Student: The target is a Rieske domain-containing protein from unclassified Chloroflexota: MLTAPRSALVTRLRRRQALRLGIGGGIAIVLAEFGGAFGAFFRPLRQSPFGGIVEAGPIDDILAYFRDTDDAPFLVTKGRYYLLHAPDGLLAAYRVCTHLGCVYRFEPSENQFHCPCHSSLFDRRTGVVLGGPAMRPLDLFPVQIVDGVVAVNTDPRQGNLLRRTGYDAGQATPAP

The starting binder is this nanobody: EVQLVESGGGLVQAGGSLRLSCVASGITLKDNVTAWYRQPPGNERDWVATIYRGDTYYADSVKGRFTVSRDNAKNTLYLQMNSLEPEDTATYYCWDDYGRIWGQGTLVTVSS

Folding the sequences together gives this model.
């Protein structure tokens, strides 16, 4: 009765199984990565264009962003606004400089908003003027939290866009 | 009545120092954005320095030479100006964003 040694047979089977598992495992990882990317690519867009309701995202993710970045403004390009973490809650600052209407931006190296046209400077948390020729704070869009999602009404017309002279707590949408 | 009153301007030689003061009445400066601006002869008013919630901000042309501070007990804004240059010649104004108010200005002349 001729039988191969159990150790030699088991080693041969384990090598075949290990190769198949390694190839199968590699293929599964690649398919999972592509499936995830593919699914994300085809996820329906729920945002309105500028001038309508533009969502910033889930409140918990946004609060984590502010915690992780020490309140760096959160840019929402499609809504033309920055979401700010003010002392009293959330603000949505319209991305238009209150001097002459240039597009300002957050400068991480300065930790403030900076308008490139004439160097108006604004506070990252409240949008008040810190320097330069601008003489009033950044204008605000209304912020709502609906079913745990931060949503901003980006209608730039008077009656929706808040033109203000300073920051006060009543301007902020409370957030945990 | 709300007022901001600047003082401490004058004639100084290049390389010299001055300290400007701005005393507020009718408003409290604490927690407001309060700032120094200057208007050189024949030019527009330029931002110089700001204090807000204990943080200070400076125009590039004055960084390292000027220091803004505020004494909340005296309701007074200060500007310490060191290493003065002829281009610092201007009327200096105090600004408070809550009151939306300017002071009358104090003239600083830096001779070469």

Tutor: All structures here are models, so every effect on binding is a prediction, not a measurement.

Student: Numbering sequentially along the nanobody, how does valine 33 to leucine rank against the starting design?

Tutor: Below it in predicted binding. Val33, in CDR1, rests against the target's Val128. With leucine, the binder has no reliable placement, perhaps because the longer side chain crowds that contact. Valine stays.

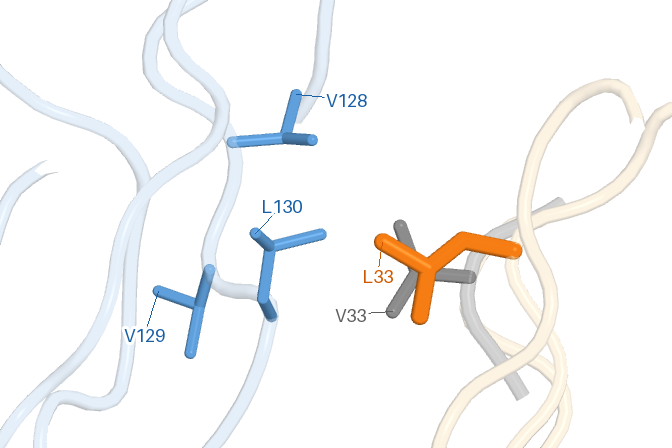
Valine 33 to leucine near target Val128, Val129 and Leu130, with the old side chain gray, the new one orange and target residues blue. In every panel, a dashed line is a polar contact in that particular model; a bond that most other predictions lack is treated as absent in the text.

Student: Is arginine 53 to leucine bad news for binding?

Tutor: No, it is predicted to be good news. Arg53, in CDR2, has no stable contact, whereas Leu53 lies against the target's Arg125 and hydrogen-bonds to it through its own backbone. Binder Asp55 gains salt bridges to target Arg124 and Arg125, though binder Trp47 and Trp102 lose contact with target Gly132 and Met135, respectively. Removing a positive charge may let the loop approach those arginines. This variant becomes the running best.

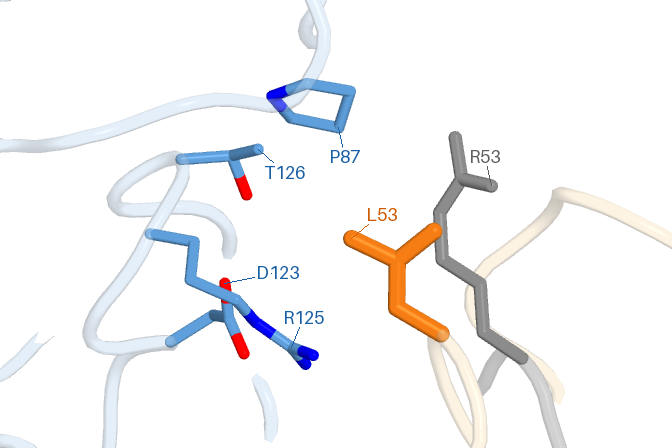
Arginine 53 to leucine near target Asp123, Arg125 and Thr126.

Student: Is leucine 53 to tyrosine a favourable change?

Tutor: No, it is predicted to be strongly unfavourable. The hold on target Arg125 disappears, along with both salt bridges from binder Asp55. The large ring may not fit where leucine does, so Leu53 stays.

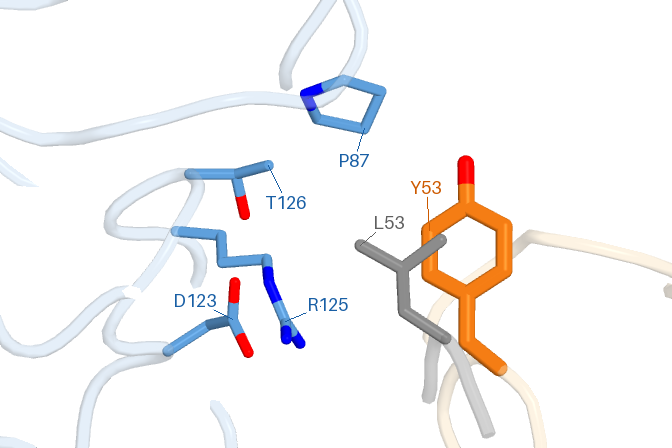
Leucine 53 to tyrosine near target Asp123, Arg125 and Thr126.

Student: Where does tyrosine 57 to valine rank against the running best?

Tutor: Far below it in predicted binding. Tyr57, in CDR2, leans on the target's Gln112 and Leu130. Valine, probably too short to cover that surface, leaves the arrangement of the complex uncertain.

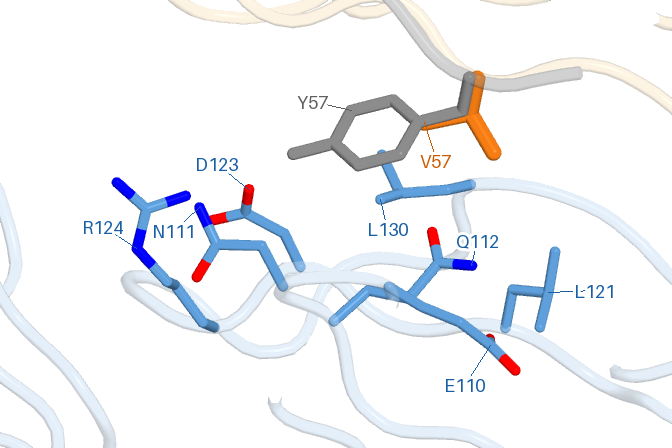
Tyrosine 57 to valine near target Gln112, Leu121 and Leu130.

Student: Does threonine 50 to histidine hurt binding?

Tutor: Yes, badly, by prediction. Thr50, in CDR2, touches the target's Leu130 and hydrogen-bonds to its backbone. Histidine yields no dependable model of the complex. Its ring can form hydrogen bonds too, but is probably too bulky for such a close approach.

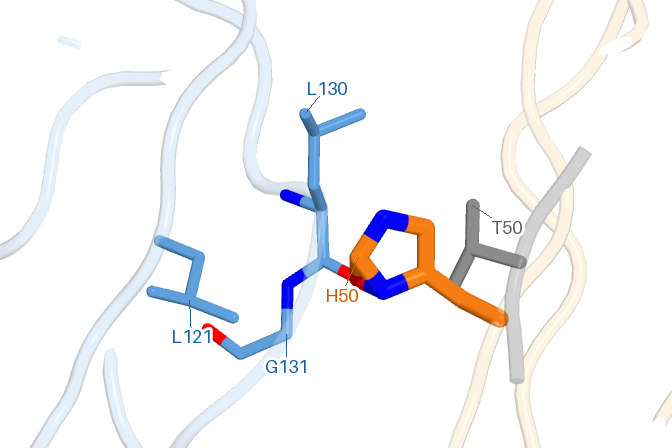
Threonine 50 to histidine near target Leu121, Leu130 and Gly131.

Student: Does valine 33 to tyrosine help?

Tutor: No, predicted binding falls sharply. The compact contact with target Val128 gives way to an uncertain binding position. Alongside the leucine result, this suggests there is little spare room.

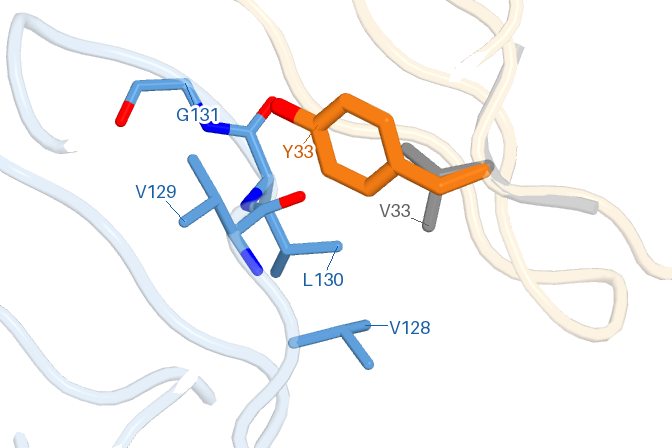
Valine 33 to tyrosine, laid onto the earlier design's pose, near target Val128, Val129 and Leu130.

Student: How does arginine 100 to leucine compare with the running best?

Tutor: It ranks lower in predicted binding. Arg100, in CDR3, hydrogen-bonds to the backbone of the target's Met135. Leucine's side chain cannot do that and finds no lasting contact in exchange, which may explain the drop.

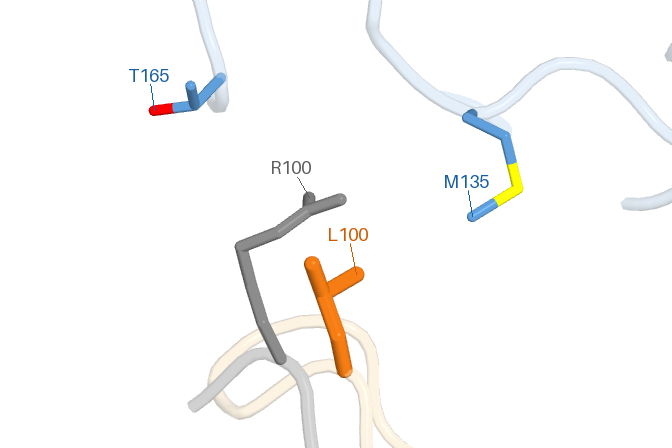
Arginine 100 to leucine near target Met135 and Thr165.

Student: Is tyrosine 57 to leucine bad news?

Tutor: Yes, the predicted loss is large. In place of tyrosine's contacts with target Gln112 and Leu130, there is no trustworthy placement of the binder. Leucine reaches further than valine, yet a branched hydrophobic group seems a poor substitute for the flat ring.

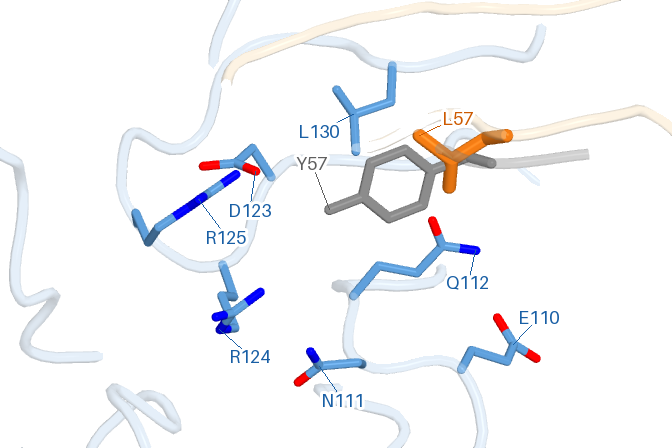
Tyrosine 57 to leucine near target Gln112, Asp123 and Leu130.

Student: Is aspartate 97 to glutamine favourable?

Tutor: Yes, it is predicted to be. Asp97, in CDR3, has no consistent partner. Gln97 hydrogen-bonds to the backbone of target Val129 and nestles against Val129 and Pro137. Longer, neutral and able to donate a hydrogen bond, it plausibly suits this nonpolar patch better than a carboxylate.

Elsewhere, binder Tyr37 and Trp102 gain contact with target Met135, and binder Tyr98 with target Gly166. CDR2 gives up the Leu53 hydrogen bond, the Asp55 salt bridge to target Arg124 and the Tyr57 contact with target Gln112. The new running best carries Leu53 and Gln97.

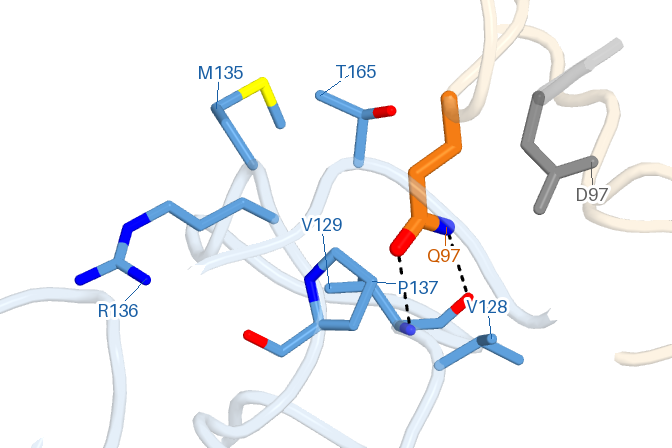
Aspartate 97 to glutamine near target Val129, Met135 and Pro137.

Student: Where does tyrosine 57 to asparagine rank?

Tutor: Far below the running best in predicted binding. Tyr57 still covers target Leu130, while asparagine leaves the docking unresolved. A small polar amide probably offers that leucine too little nonpolar surface.

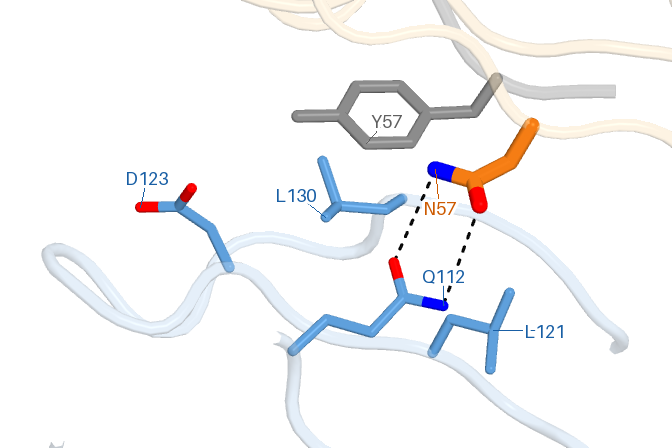
Tyrosine 57 to asparagine near target Gln112, Leu121 and Leu130.

Student: Is tyrosine 57 to glutamine harmful?

Tutor: Yes, predicted binding suffers heavily. Again the ring on target Leu130 is gone and no convincing complex emerges. Neither aliphatic nor amide side chains stand in for tyrosine, which points to its broad aromatic face as the useful feature.

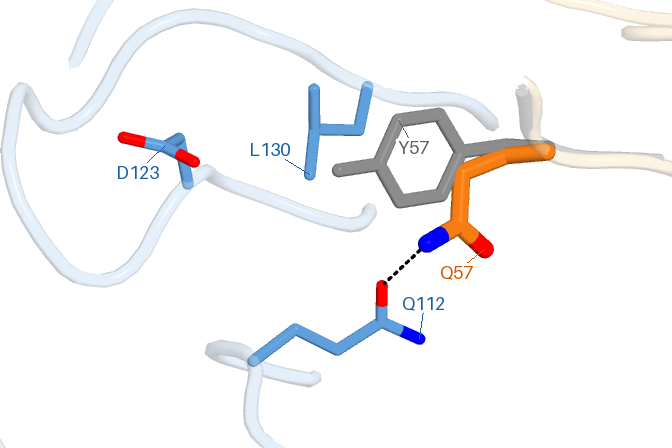
Tyrosine 57 to glutamine near target Gln112, Asp123 and Leu130.

Student: Is valine 33 to isoleucine a change for the better?

Tutor: No, it is predicted to be much worse. Isoleucine keeps valine's branching and adds just one carbon, yet the binder loses its well-defined position. The fit against target Val128 appears very tight.

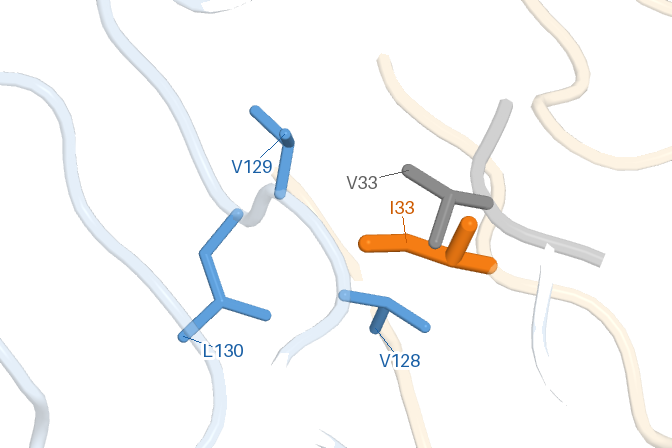
Valine 33 to isoleucine near target Val128, Val129 and Leu130.

Student: How does arginine 100 to asparagine rank against the running best?

Tutor: Far above it in predicted binding. By now Arg100 rests on the target's Thr165, without its earlier hydrogen bond, and Asn100 only grazes target Met135. These contacts do not explain the gain. A small, neutral, polar residue may sit more easily here than arginine or leucine, though leucine was judged before Gln97 was present. Asn100 joins Leu53 and Gln97 in the running best.

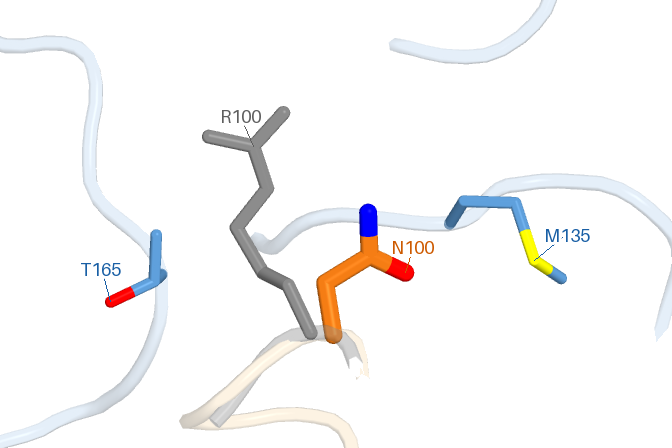
Arginine 100 to asparagine near target Met135 and Thr165.

Student: Is tyrosine 52 to asparagine bad for binding?

Tutor: Yes, the prediction is much poorer. Tyr52, in CDR2, spans the target's Asp123, Val128 and Leu130 and hydrogen-bonds to Thr126. Asparagine retains only Leu130, and binder Gln97 loses contact with target Pro137. Tyrosine's reach and ring seem to tie this patch together.

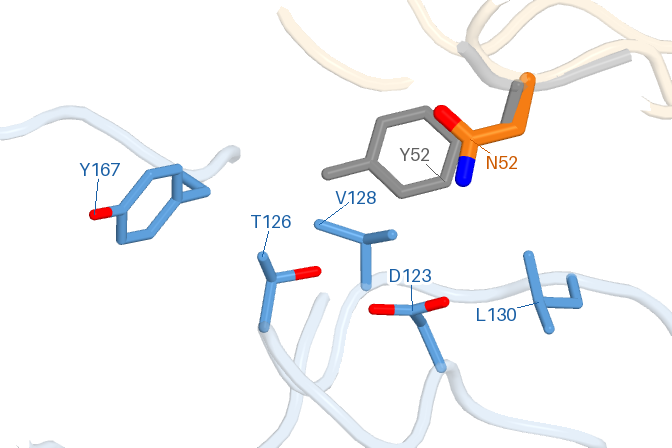
Tyrosine 52 to asparagine near target Asp123, Thr126, Val128 and Leu130.

Student: Is valine 33 to alanine favourable?

Tutor: It is predicted to be roughly neutral. Alanine merely brushes target Val128 and Val129, but binder Trp47 gains a hydrogen bond to the backbone of target Leu130, and binder Leu53 and Asp55 regain contact with target Arg125. Those gains may offset the looser fit. The position seems to tolerate shrinking better than growing, and Val33 stays.

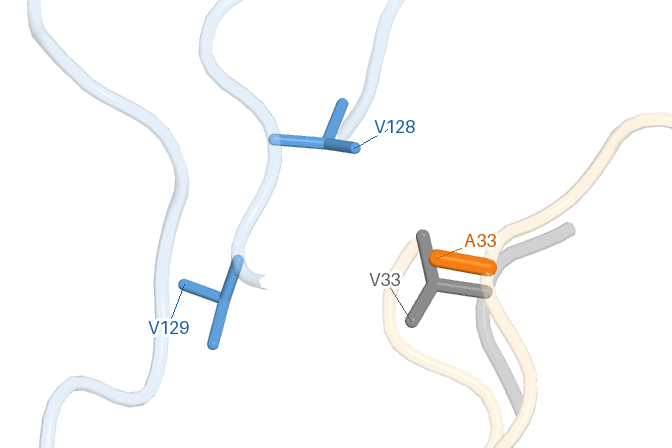
Valine 33 to alanine near target Val128 and Val129.

Student: Where does tyrosine 98 to phenylalanine rank?

Tutor: Far below the running best in predicted binding. Tyr98, in CDR3, lies against target Gly166 and hydrogen-bonds through its own backbone to target Thr165. Phenylalanine keeps that bond and lies against Thr165 instead. Only a hydroxyl is removed, and this small shift in contacts does not account for so large a loss.

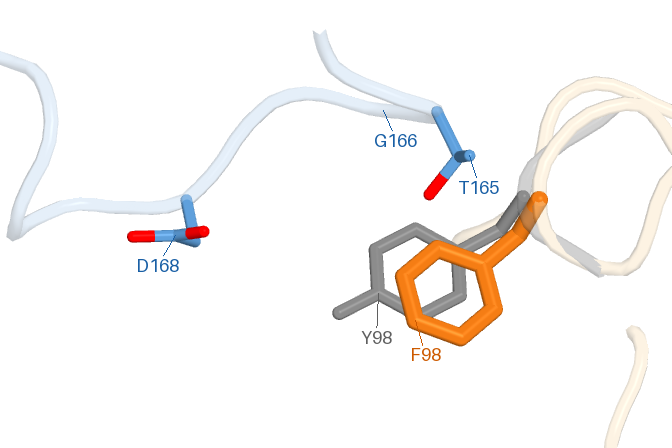
Tyrosine 98 to phenylalanine near target Thr165, Gly166 and Asp168.

Student: Is tyrosine 98 to lysine bad news?

Tutor: No, predicted binding is about the same. Lysine keeps the backbone bond to target Thr165 and drops the Gly166 contact, so the ring appears dispensable. Tyrosine and lysine both end in a polar group, which phenylalanine lacks, and that may matter at this position. Tyr98 stays.

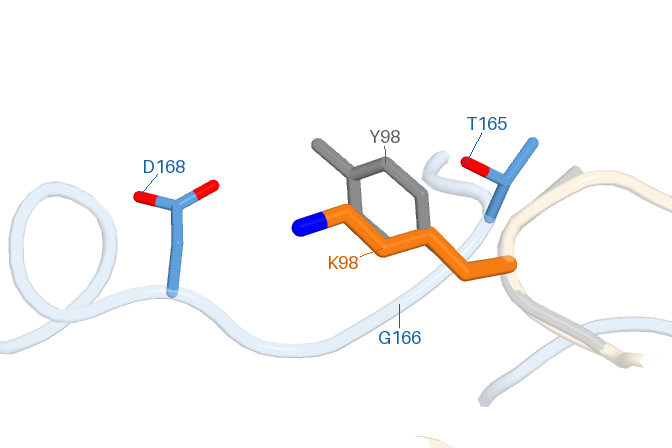
Tyrosine 98 to lysine near target Thr165, Gly166 and Asp168.

Student: Which design is best overall?

Tutor: The one combining arginine 53 to leucine, aspartate 97 to glutamine and arginine 100 to asparagine. It has a confidently modelled interface and is predicted to bind far better than the start.

Its sequence is: EVQLVESGGGLVQAGGSLRLSCVASGITLKDNVTAWYRQPPGNERDWVATIYLGDTYYADSVKGRFTVSRDNAKNTLYLQMNSLEPEDTATYYCWDQYGNIWGQGTLVTVSS

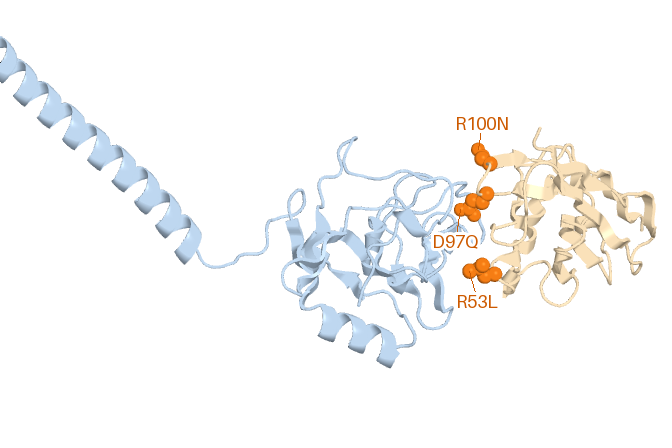
The whole final complex, with the target pale blue, the binder pale orange and the side chains that differ from the start as orange spheres.

Student: What does this target want from a binder?

Tutor: The predictions favour close coverage of its loop from Val128 to Pro137, especially Leu130. On the binder, that means tyrosines at 52 and 57, a small hydrogen-bonding threonine at 50, and glutamine at 97 to reach the backbone of target Val129. Binder Trp47 also covers target Leu121 and Leu130 to Gly132, Tyr37 bonds to the backbone of target Gly132, and Tyr37, Trp95 and Trp102 gather around target Met135, although no variant tests those binder residues.

The predictions also favour valine or alanine at binder position 33, a polar-tipped side chain at 98, asparagine at 100 and leucine at 53, even though the last two make no firm contact in the final model. They argue against anything larger than valine at 33, histidine at 50, tyrosine at 53, phenylalanine at 98, leucine at 100, and giving up the ring at 52 or 57.